Side-chain chemistry at a nanobody interface with a DUF2442 domain-containing protein

A surface that mixes carboxylates with aromatic and aliphatic side chains poses an awkward chemical problem: burying the nonpolar groups is favorable, but stripping water from the acids has a cost. The site considered here, on a DUF2442 domain-containing protein from Pseudomonadota, is such a surface, and the binder is a nanobody (VHH). All structures and outcomes below are computed predictions rather than measurements, and real binding may differ.

The target sequence is: MFPDVIAVETLPDYCLLLTFANNEQKRFDMKPYLHATVFQPLKDPNIFNRAHVDYGTVAWSDDIDIAPETLYSLSV

The starting nanobody is: QVQLVESGGALVQPGGSLRLSCAASGFTSPLRYFRWYRQAPGKEREWVAGMDVVFGFTSYEDSVKGRFTISRDDARNTVYLQMNSLKPEDTAVYYCNVWRRGSYWGQGTQVTVSS

Modelled complex:
Amino acid sequence: MFPDVIAVETLPDYCLLLTFANNEQKRFDMKPYLHATVFQPLKDPNIFNRAHVDYGTVAWSDDIDIAPETLYSLSV
Amino acid sequence: QVQLVESGGALVQPGGSLRLSCAASGFTSPLRYFRWYRQAPGKEREWVAGMDVVFGFTSYEDSVKGRFTISRDDARNTVYLQMNSLKPEDTAVYYCNVWRRGSYWGQGTQVTVSS
Repeated sequence: MFPDVIAVETLPDYCLLLTFANNEQKRFDMKPYLHATVFQPLKDPNIFNRAHVDYGTVAWSDDIDIAPETLYSLSV
Repeated sequence: QVQLVESGGALVQPGGSLRLSCAASGFTSPLRYFRWYRQAPGKEREWVAGMDVVFGFTSYEDSVKGRFTISRDDARNTVYLQMNSLKPEDTAVYYCNVWRRGSYWGQGTQVTVSS
């Protein structure tokens, strides 16, 4: 089972600092994914900086989020 | 509203194969996060496989890696779980799951692996 995200902090250059329920802290680089249609609004830093924890993962809006297993598996 | 209908569960012998299907309907935007779970009698529901179609990412619980494959058919709006080299410990009710600000679940389909 993948741990929930319990905290998120935005970092420069479209990166996220994630804290997971298992006490791991990992970085997620969003840049390679900004060309996907669903994520294109995040190119605006004012929108990207709205990142928050919702339902155990990171969301920016009702329509923009990432599954927790994706964040855990692809973060470093 | 999202509706999920699983099918394909059956009784099979050890070493056999099955393909489970999950038909998704009633959503207003493309679904991005698909999962399969299973629950054996007297045990907690456990995650088996996941697919993030936007990131091109699939993942599997260690005991099924190399034997199970999650896939999707865009034309039929259907997610599959191909299960090969089945073992008695794979016996469970298998549930389709979609993440959309929380989980949506199907009713489950029974898979039984027995001689």

Numbering is sequential along each chain and follows no antibody scheme. Each step makes one substitution in the reference, the best design up to that point, and is judged against it.

The first step changes tryptophan 99 to leucine in CDR3, and the variant outperforms the starting design in silico. The indole lies against target Tyr55 and Thr57, whereas leucine keeps Tyr55 and meets Ala67 in place of Thr57. Binder Arg101 also loses contact with Tyr55. The smaller side chain may fit more comfortably, although the contacts alone do not explain the gain. This variant becomes the reference.

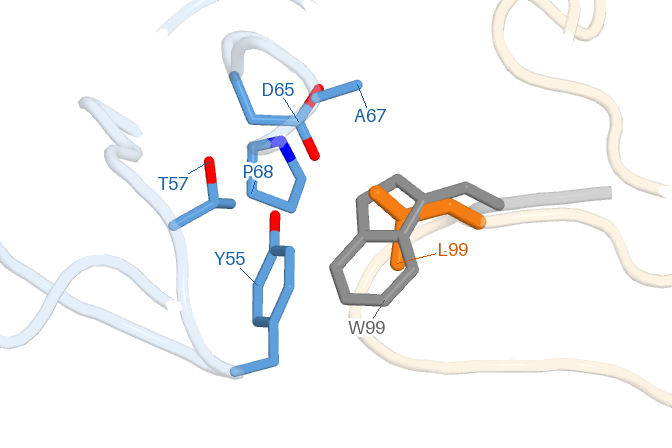
Tryptophan 99 to leucine, with the old side chain in gray, the new one in orange, and target Tyr55, Thr57, Ala67 and Pro68 in blue. These views use one predicted model apiece and draw its polar contacts as dashes; the text counts only contacts that most of the models share.

Changing arginine 35 to asparagine in CDR1 sends computed binding sharply down. Arginine forms a salt bridge with Glu69 on a target helix, and the short, neutral amide cannot supply that charge. The variant has no reliably predicted binding arrangement, so the importance of the ion pair is inferred from the reference alone.

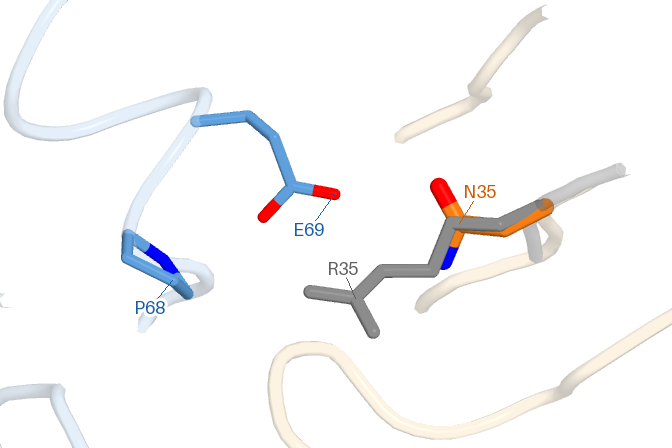
Arginine 35 to asparagine beside target Pro68 and Glu69, with the variant superimposed on the reference pose.

In CDR2, serine 59 to tyrosine is expected to enhance affinity greatly. Serine only grazes target Phe2, but tyrosine lies along the helical residues Glu69, Thr70 and Ser73 and hydrogen bonds to Thr70. Binder Trp47 gains packing and a hydrogen bond with Glu69, binder Asp52 shifts its packing from Thr70 to Ala67, and binder Phe55 leaves target Phe28 and Leu74. A broad ring with a polar tip appears well suited to this polar helix face. Tyr59 joins Leu99 in the reference.

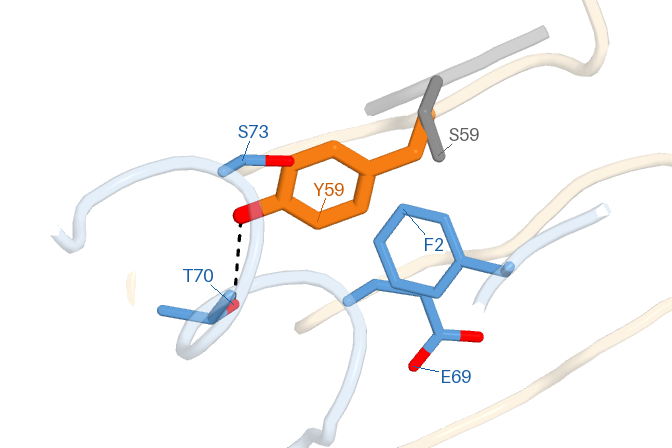
Serine 59 to tyrosine, shown with target Phe2, Glu69, Thr70 and Ser73.

The next step, glycine 50 to histidine in CDR2, underperforms in silico. Glycine scarcely reaches target Glu69, while the imidazole rests against it. New contacts also appear with target Met1 and Phe28, but binder Arg35, Asp52 and Phe57 stop packing against Glu69, Ala67 and Thr70, respectively. The added bulk may displace useful neighbors, and glycine stays.

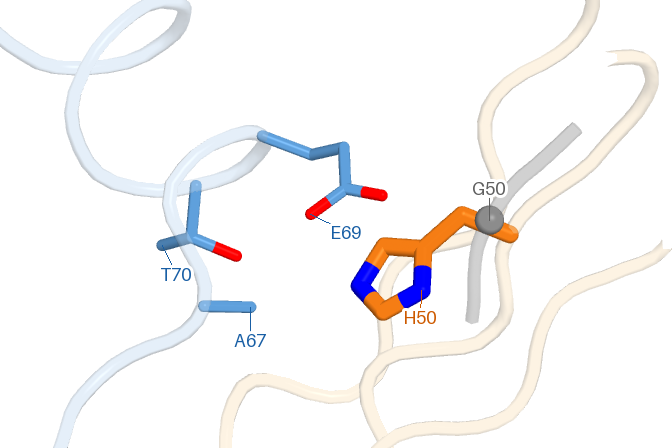
Glycine 50 to histidine near target Ala67, Glu69 and Thr70.

With valine 54 to tyrosine, also in CDR2, computed binding goes down substantially. Valine contacts target Val38, and tyrosine reaches both Val38 and Phe39. Despite this, and gains elsewhere at target Leu74 and Tyr55, binder Arg35 and Trp47 lose their packing against Glu69, and Trp47 loses its hydrogen bond there. Accommodating the ring may therefore disturb another part of the interface.

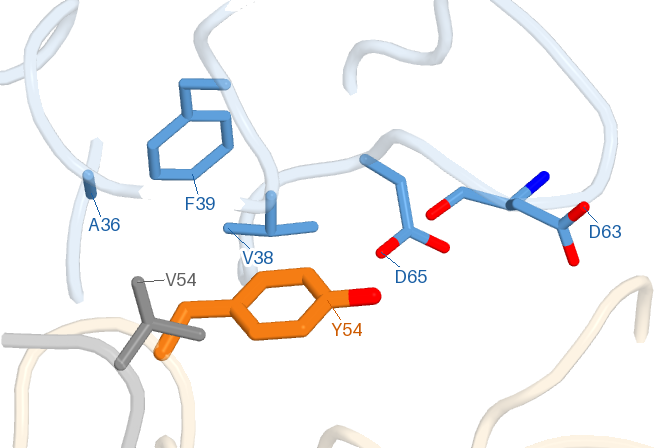
Valine 54 to tyrosine among target Ala36, Val38, Phe39, Asp63 and Asp65.

Arginine 32 to histidine in CDR1 is expected to reduce affinity markedly. Arginine forms a salt bridge with target Asp65 and hydrogen bonds to the backbone of Asp63, both in an acidic loop. Histidine touches target Val38 and hydrogen bonds to Asp65, but it is shorter and mostly neutral, and reproduces neither original interaction. Binder Tyr33 also loses its hold on Asp65. The loop seems to call for reach and positive charge.

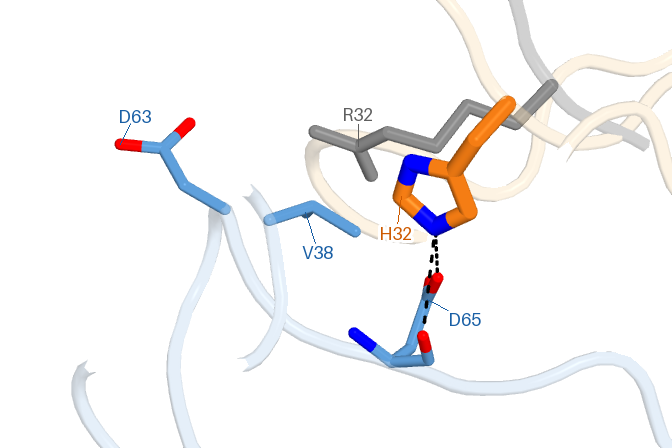
Arginine 32 to histidine, with target Val38, Asp63 and Asp65.

Computed binding goes up on changing phenylalanine 55 to leucine in CDR2. Both side chains sit against target Tyr33 and Phe39, and elsewhere binder Phe57 merely loses contact with target Thr70. The contacts thus offer no clear explanation, although a flexible aliphatic group might settle more easily against these rings. Leu55 is carried forward with Tyr59 and Leu99.

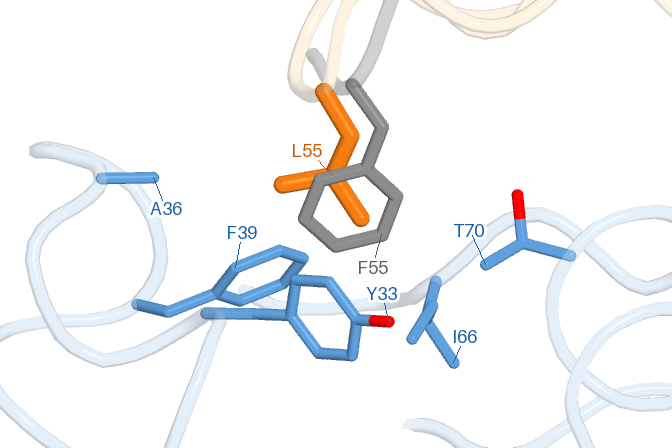
Phenylalanine 55 to leucine among target Tyr33, Ala36, Phe39, Ile66 and Thr70.

At the same position, leucine 55 to glutamine underperforms by a wide margin in silico. Leucine presents a nonpolar surface to target Tyr33 and Phe39, whereas the glutamine variant cannot be placed on the target with confidence. Since phenylalanine and leucine both fare better, the likely difficulty is burying a polar amide against an aromatic patch.

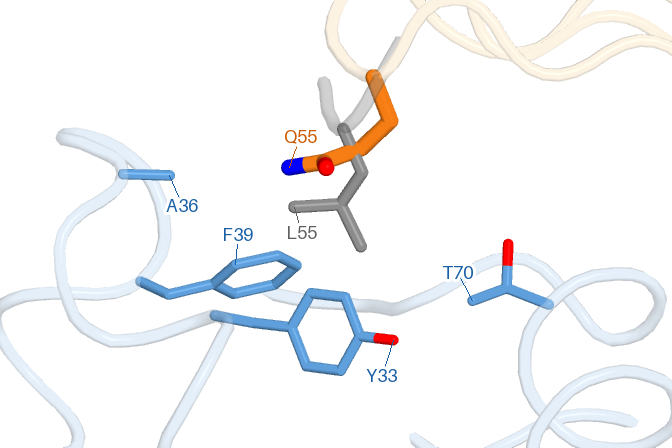
Leucine 55 to glutamine, shown with target Tyr33, Ala36, Phe39 and Thr70.

Changing the binder's tyrosine 33 to aspartate in CDR1 lowers computed binding. Tyrosine spans target Asp65, Ile66 and Ala67 and hydrogen bonds to the Asp65 backbone. Aspartate keeps only the Ala67 contact and brings its negative charge close to Asp65, which loses its salt bridge with binder Arg32. Binder Arg100 gains interactions with target Asp62 and Asp63, but these apparently do not offset the repulsion and lost packing.

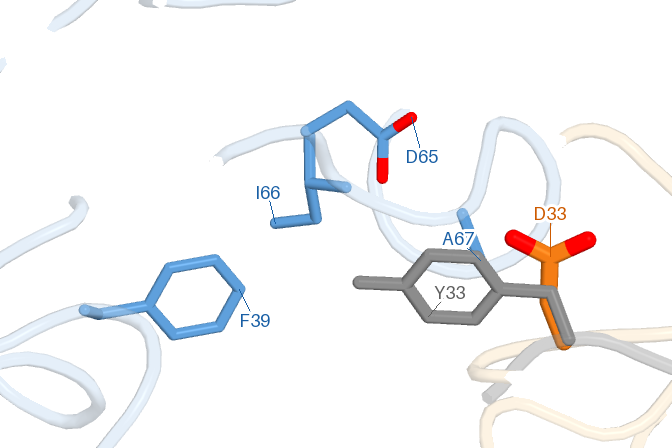
Binder tyrosine 33 to aspartate beside target Phe39, Asp65, Ile66 and Ala67.

Arginine 32 to glycine brings a large fall in computed binding. In the current reference, arginine lies against target Val38 as well as engaging Asp65 and the Asp63 backbone. Glycine makes no persistent contact, and binder Glu61 also loses its hydrogen bond to the backbone of target Met1. This suggests that the histidine result reflects the absence of arginine more than any peculiarity of imidazole.

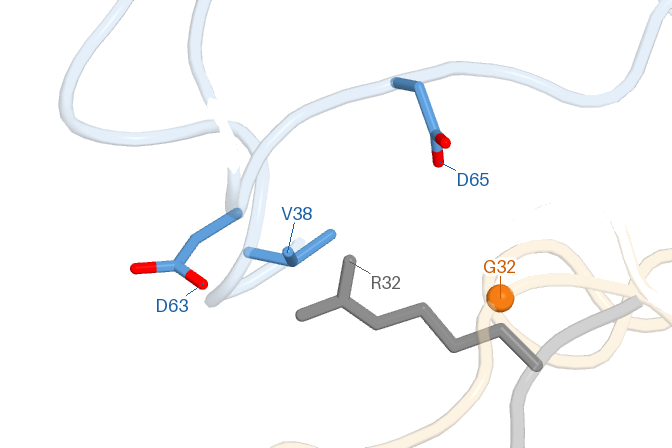
Arginine 32 to glycine near target Val38, Asp63 and Asp65.

Arginine 32 to serine is likewise expected to reduce affinity greatly. Serine hydrogen bonds to the side chain and backbone of target Asp65, but the salt bridge and the contacts with Asp63 and Val38 disappear. Amid other rearrangements, binder Tyr33 loses its bond to the Asp65 backbone and binder Leu55 leaves target Phe39. As with histidine, neutral hydrogen bonding appears a poor replacement for a long cationic side chain.

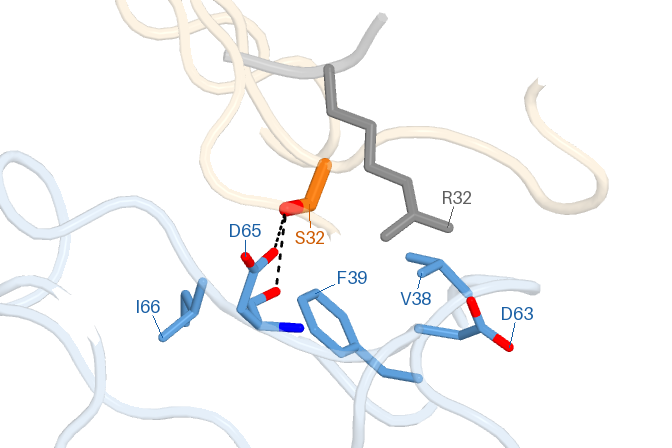
Arginine 32 to serine, with target Val38, Phe39, Asp63, Asp65 and Ile66.

In CDR3, leucine 99 to valine strongly underperforms the reference in silico. Leucine now rests against target Tyr55 and Pro68, while valine, a carbon shorter, maintains no contact with the target. Taken with the tryptophan comparison, this points to a preferred size, long enough to reach Tyr55 but less bulky than an indole.

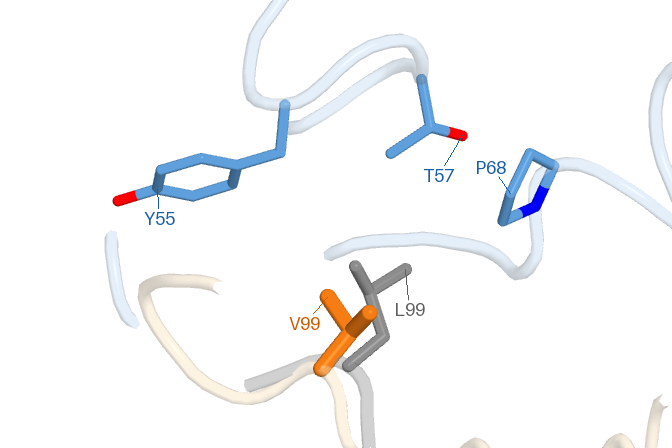
Leucine 99 to valine beside target Tyr55, Thr57 and Pro68.

Computed binding drops steeply with valine 54 to glycine. Valine covers target Val38 and Phe39 in this reference, and glycine holds neither. Binder Asp52 also parts from target Ala67. Lost hydrophobic contact is the simplest interpretation, perhaps compounded by a more flexible CDR2.

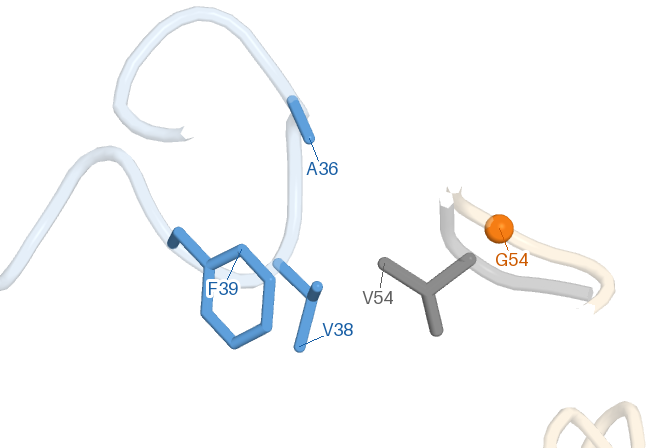
Valine 54 to glycine near target Ala36, Val38 and Phe39.

The substitution of tyrosine 59 to isoleucine is expected to reduce affinity considerably. Isoleucine touches target Phe2 and Glu69 but gives up Thr70 and Ser73, and its side chain cannot hydrogen bond. The contacts of binder Trp47 with Glu69 and binder Asp52 with Ala67, which arrive with tyrosine, also vanish. Hydrophobic bulk alone seems insufficient on this helix.

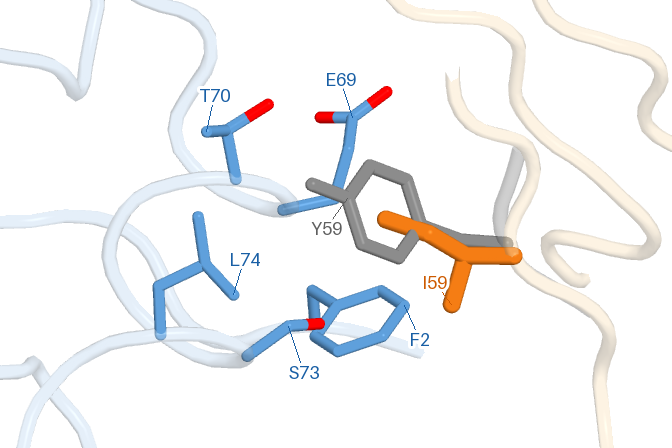
Tyrosine 59 to isoleucine among target Phe2, Glu69, Thr70, Ser73 and Leu74.

Glycine 102 to arginine in CDR3 leaves computed binding essentially unchanged. Either residue only brushes target Tyr55, and the bond between binder Glu61 and target Met1 is lost without evident cost. Even near an acidic site, a positive charge seems to add little unless it finds a partner. The reference keeps glycine.

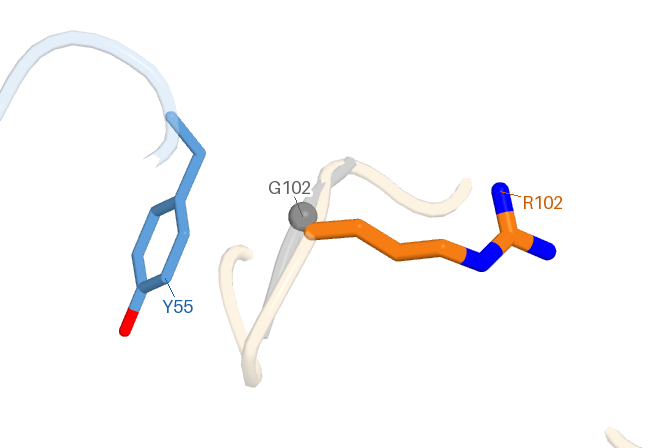
Glycine 102 to arginine, shown with target Tyr55.

Returning tyrosine 59 to serine gives a variant that heavily underperforms in silico. Packing along target Glu69, Thr70 and Ser73 and the bond to Thr70 give way to a marginal contact with Glu69. Binder Phe57 picks up Thr70 and Ser73, but binder Trp47 loses its hydrogen bond to Glu69, and packing at target Ala67 and Pro68 is also lost. The advantage of tyrosine therefore persists with Leu55 in place.

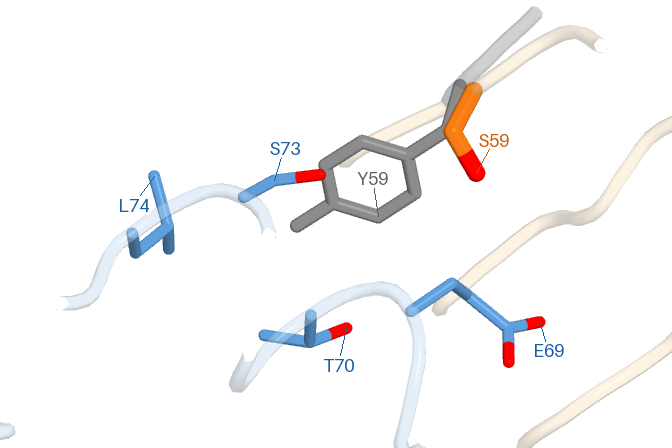
Tyrosine 59 to serine beside target Glu69, Thr70, Ser73 and Leu74.

On changing valine 54 to tryptophan, computed binding goes far down. Although larger, the indole retains only target Val38 and loses Phe39. Binder Arg32 also leaves Val38, and binder Glu61 loses its bond to target Met1. Alongside tyrosine and glycine, this suggests a position that needs a side chain but has little room for a ring.

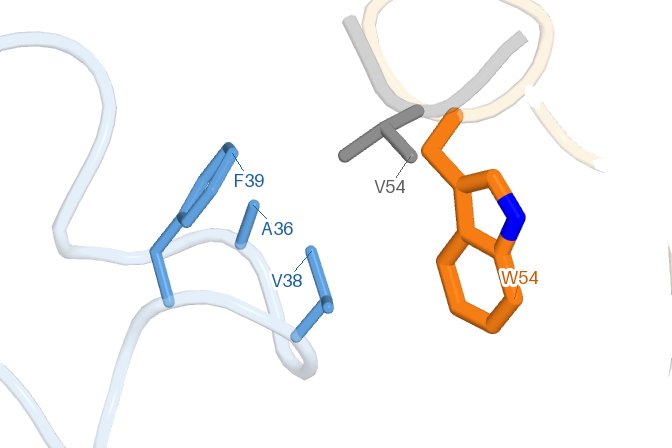
Valine 54 to tryptophan, with target Ala36, Val38 and Phe39.

The best design overall combines tryptophan 99 to leucine, serine 59 to tyrosine and phenylalanine 55 to leucine. It far outperforms the starting nanobody in silico, and its interface is predicted with confidence.

Its sequence is: QVQLVESGGALVQPGGSLRLSCAASGFTSPLRYFRWYRQAPGKEREWVAGMDVVLGFTYYEDSVKGRFTISRDDARNTVYLQMNSLKPEDTAVYYCNVLRRGSYWGQGTQVTVSS

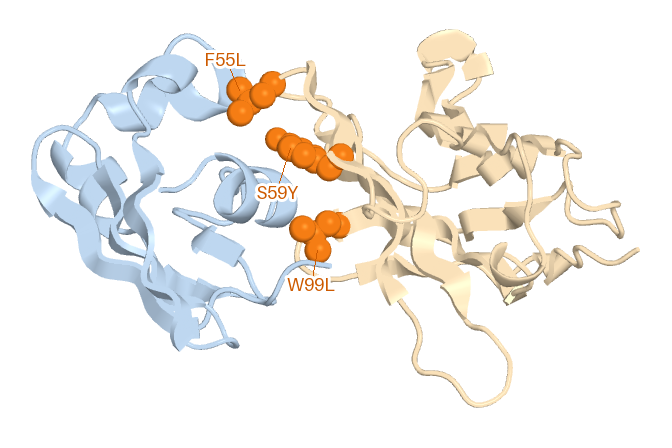
The whole final complex, with the target in pale blue, the binder in pale orange, and side chains that differ from the start as orange spheres.

Against this target, the predictions favor positive charge placed directly opposite the acids: binder Arg32 at target Asp65 and the Asp63 backbone, and binder Arg35 at target Glu69. They favor tyrosine where packing and hydrogen bonding can be combined, at binder position 33 along target Asp65 to Ala67, and at position 59 on the helix bearing Thr70, where it appears to help framework Trp47 engage Glu69.

On the nonpolar patches, the predictions favor aliphatic side chains of closely matched size: binder Val54 against target Val38 and Phe39, Leu55 against target Tyr33 and Phe39, and Leu99 against target Tyr55 and Pro68. In the binder, they disfavor shorter, neutral residues at 32 or 35, an acid at 33, added bulk at 50, glycine or large rings at 54, a polar amide at 55, serine or isoleucine at 59, and a side chain too short to reach the target at 99.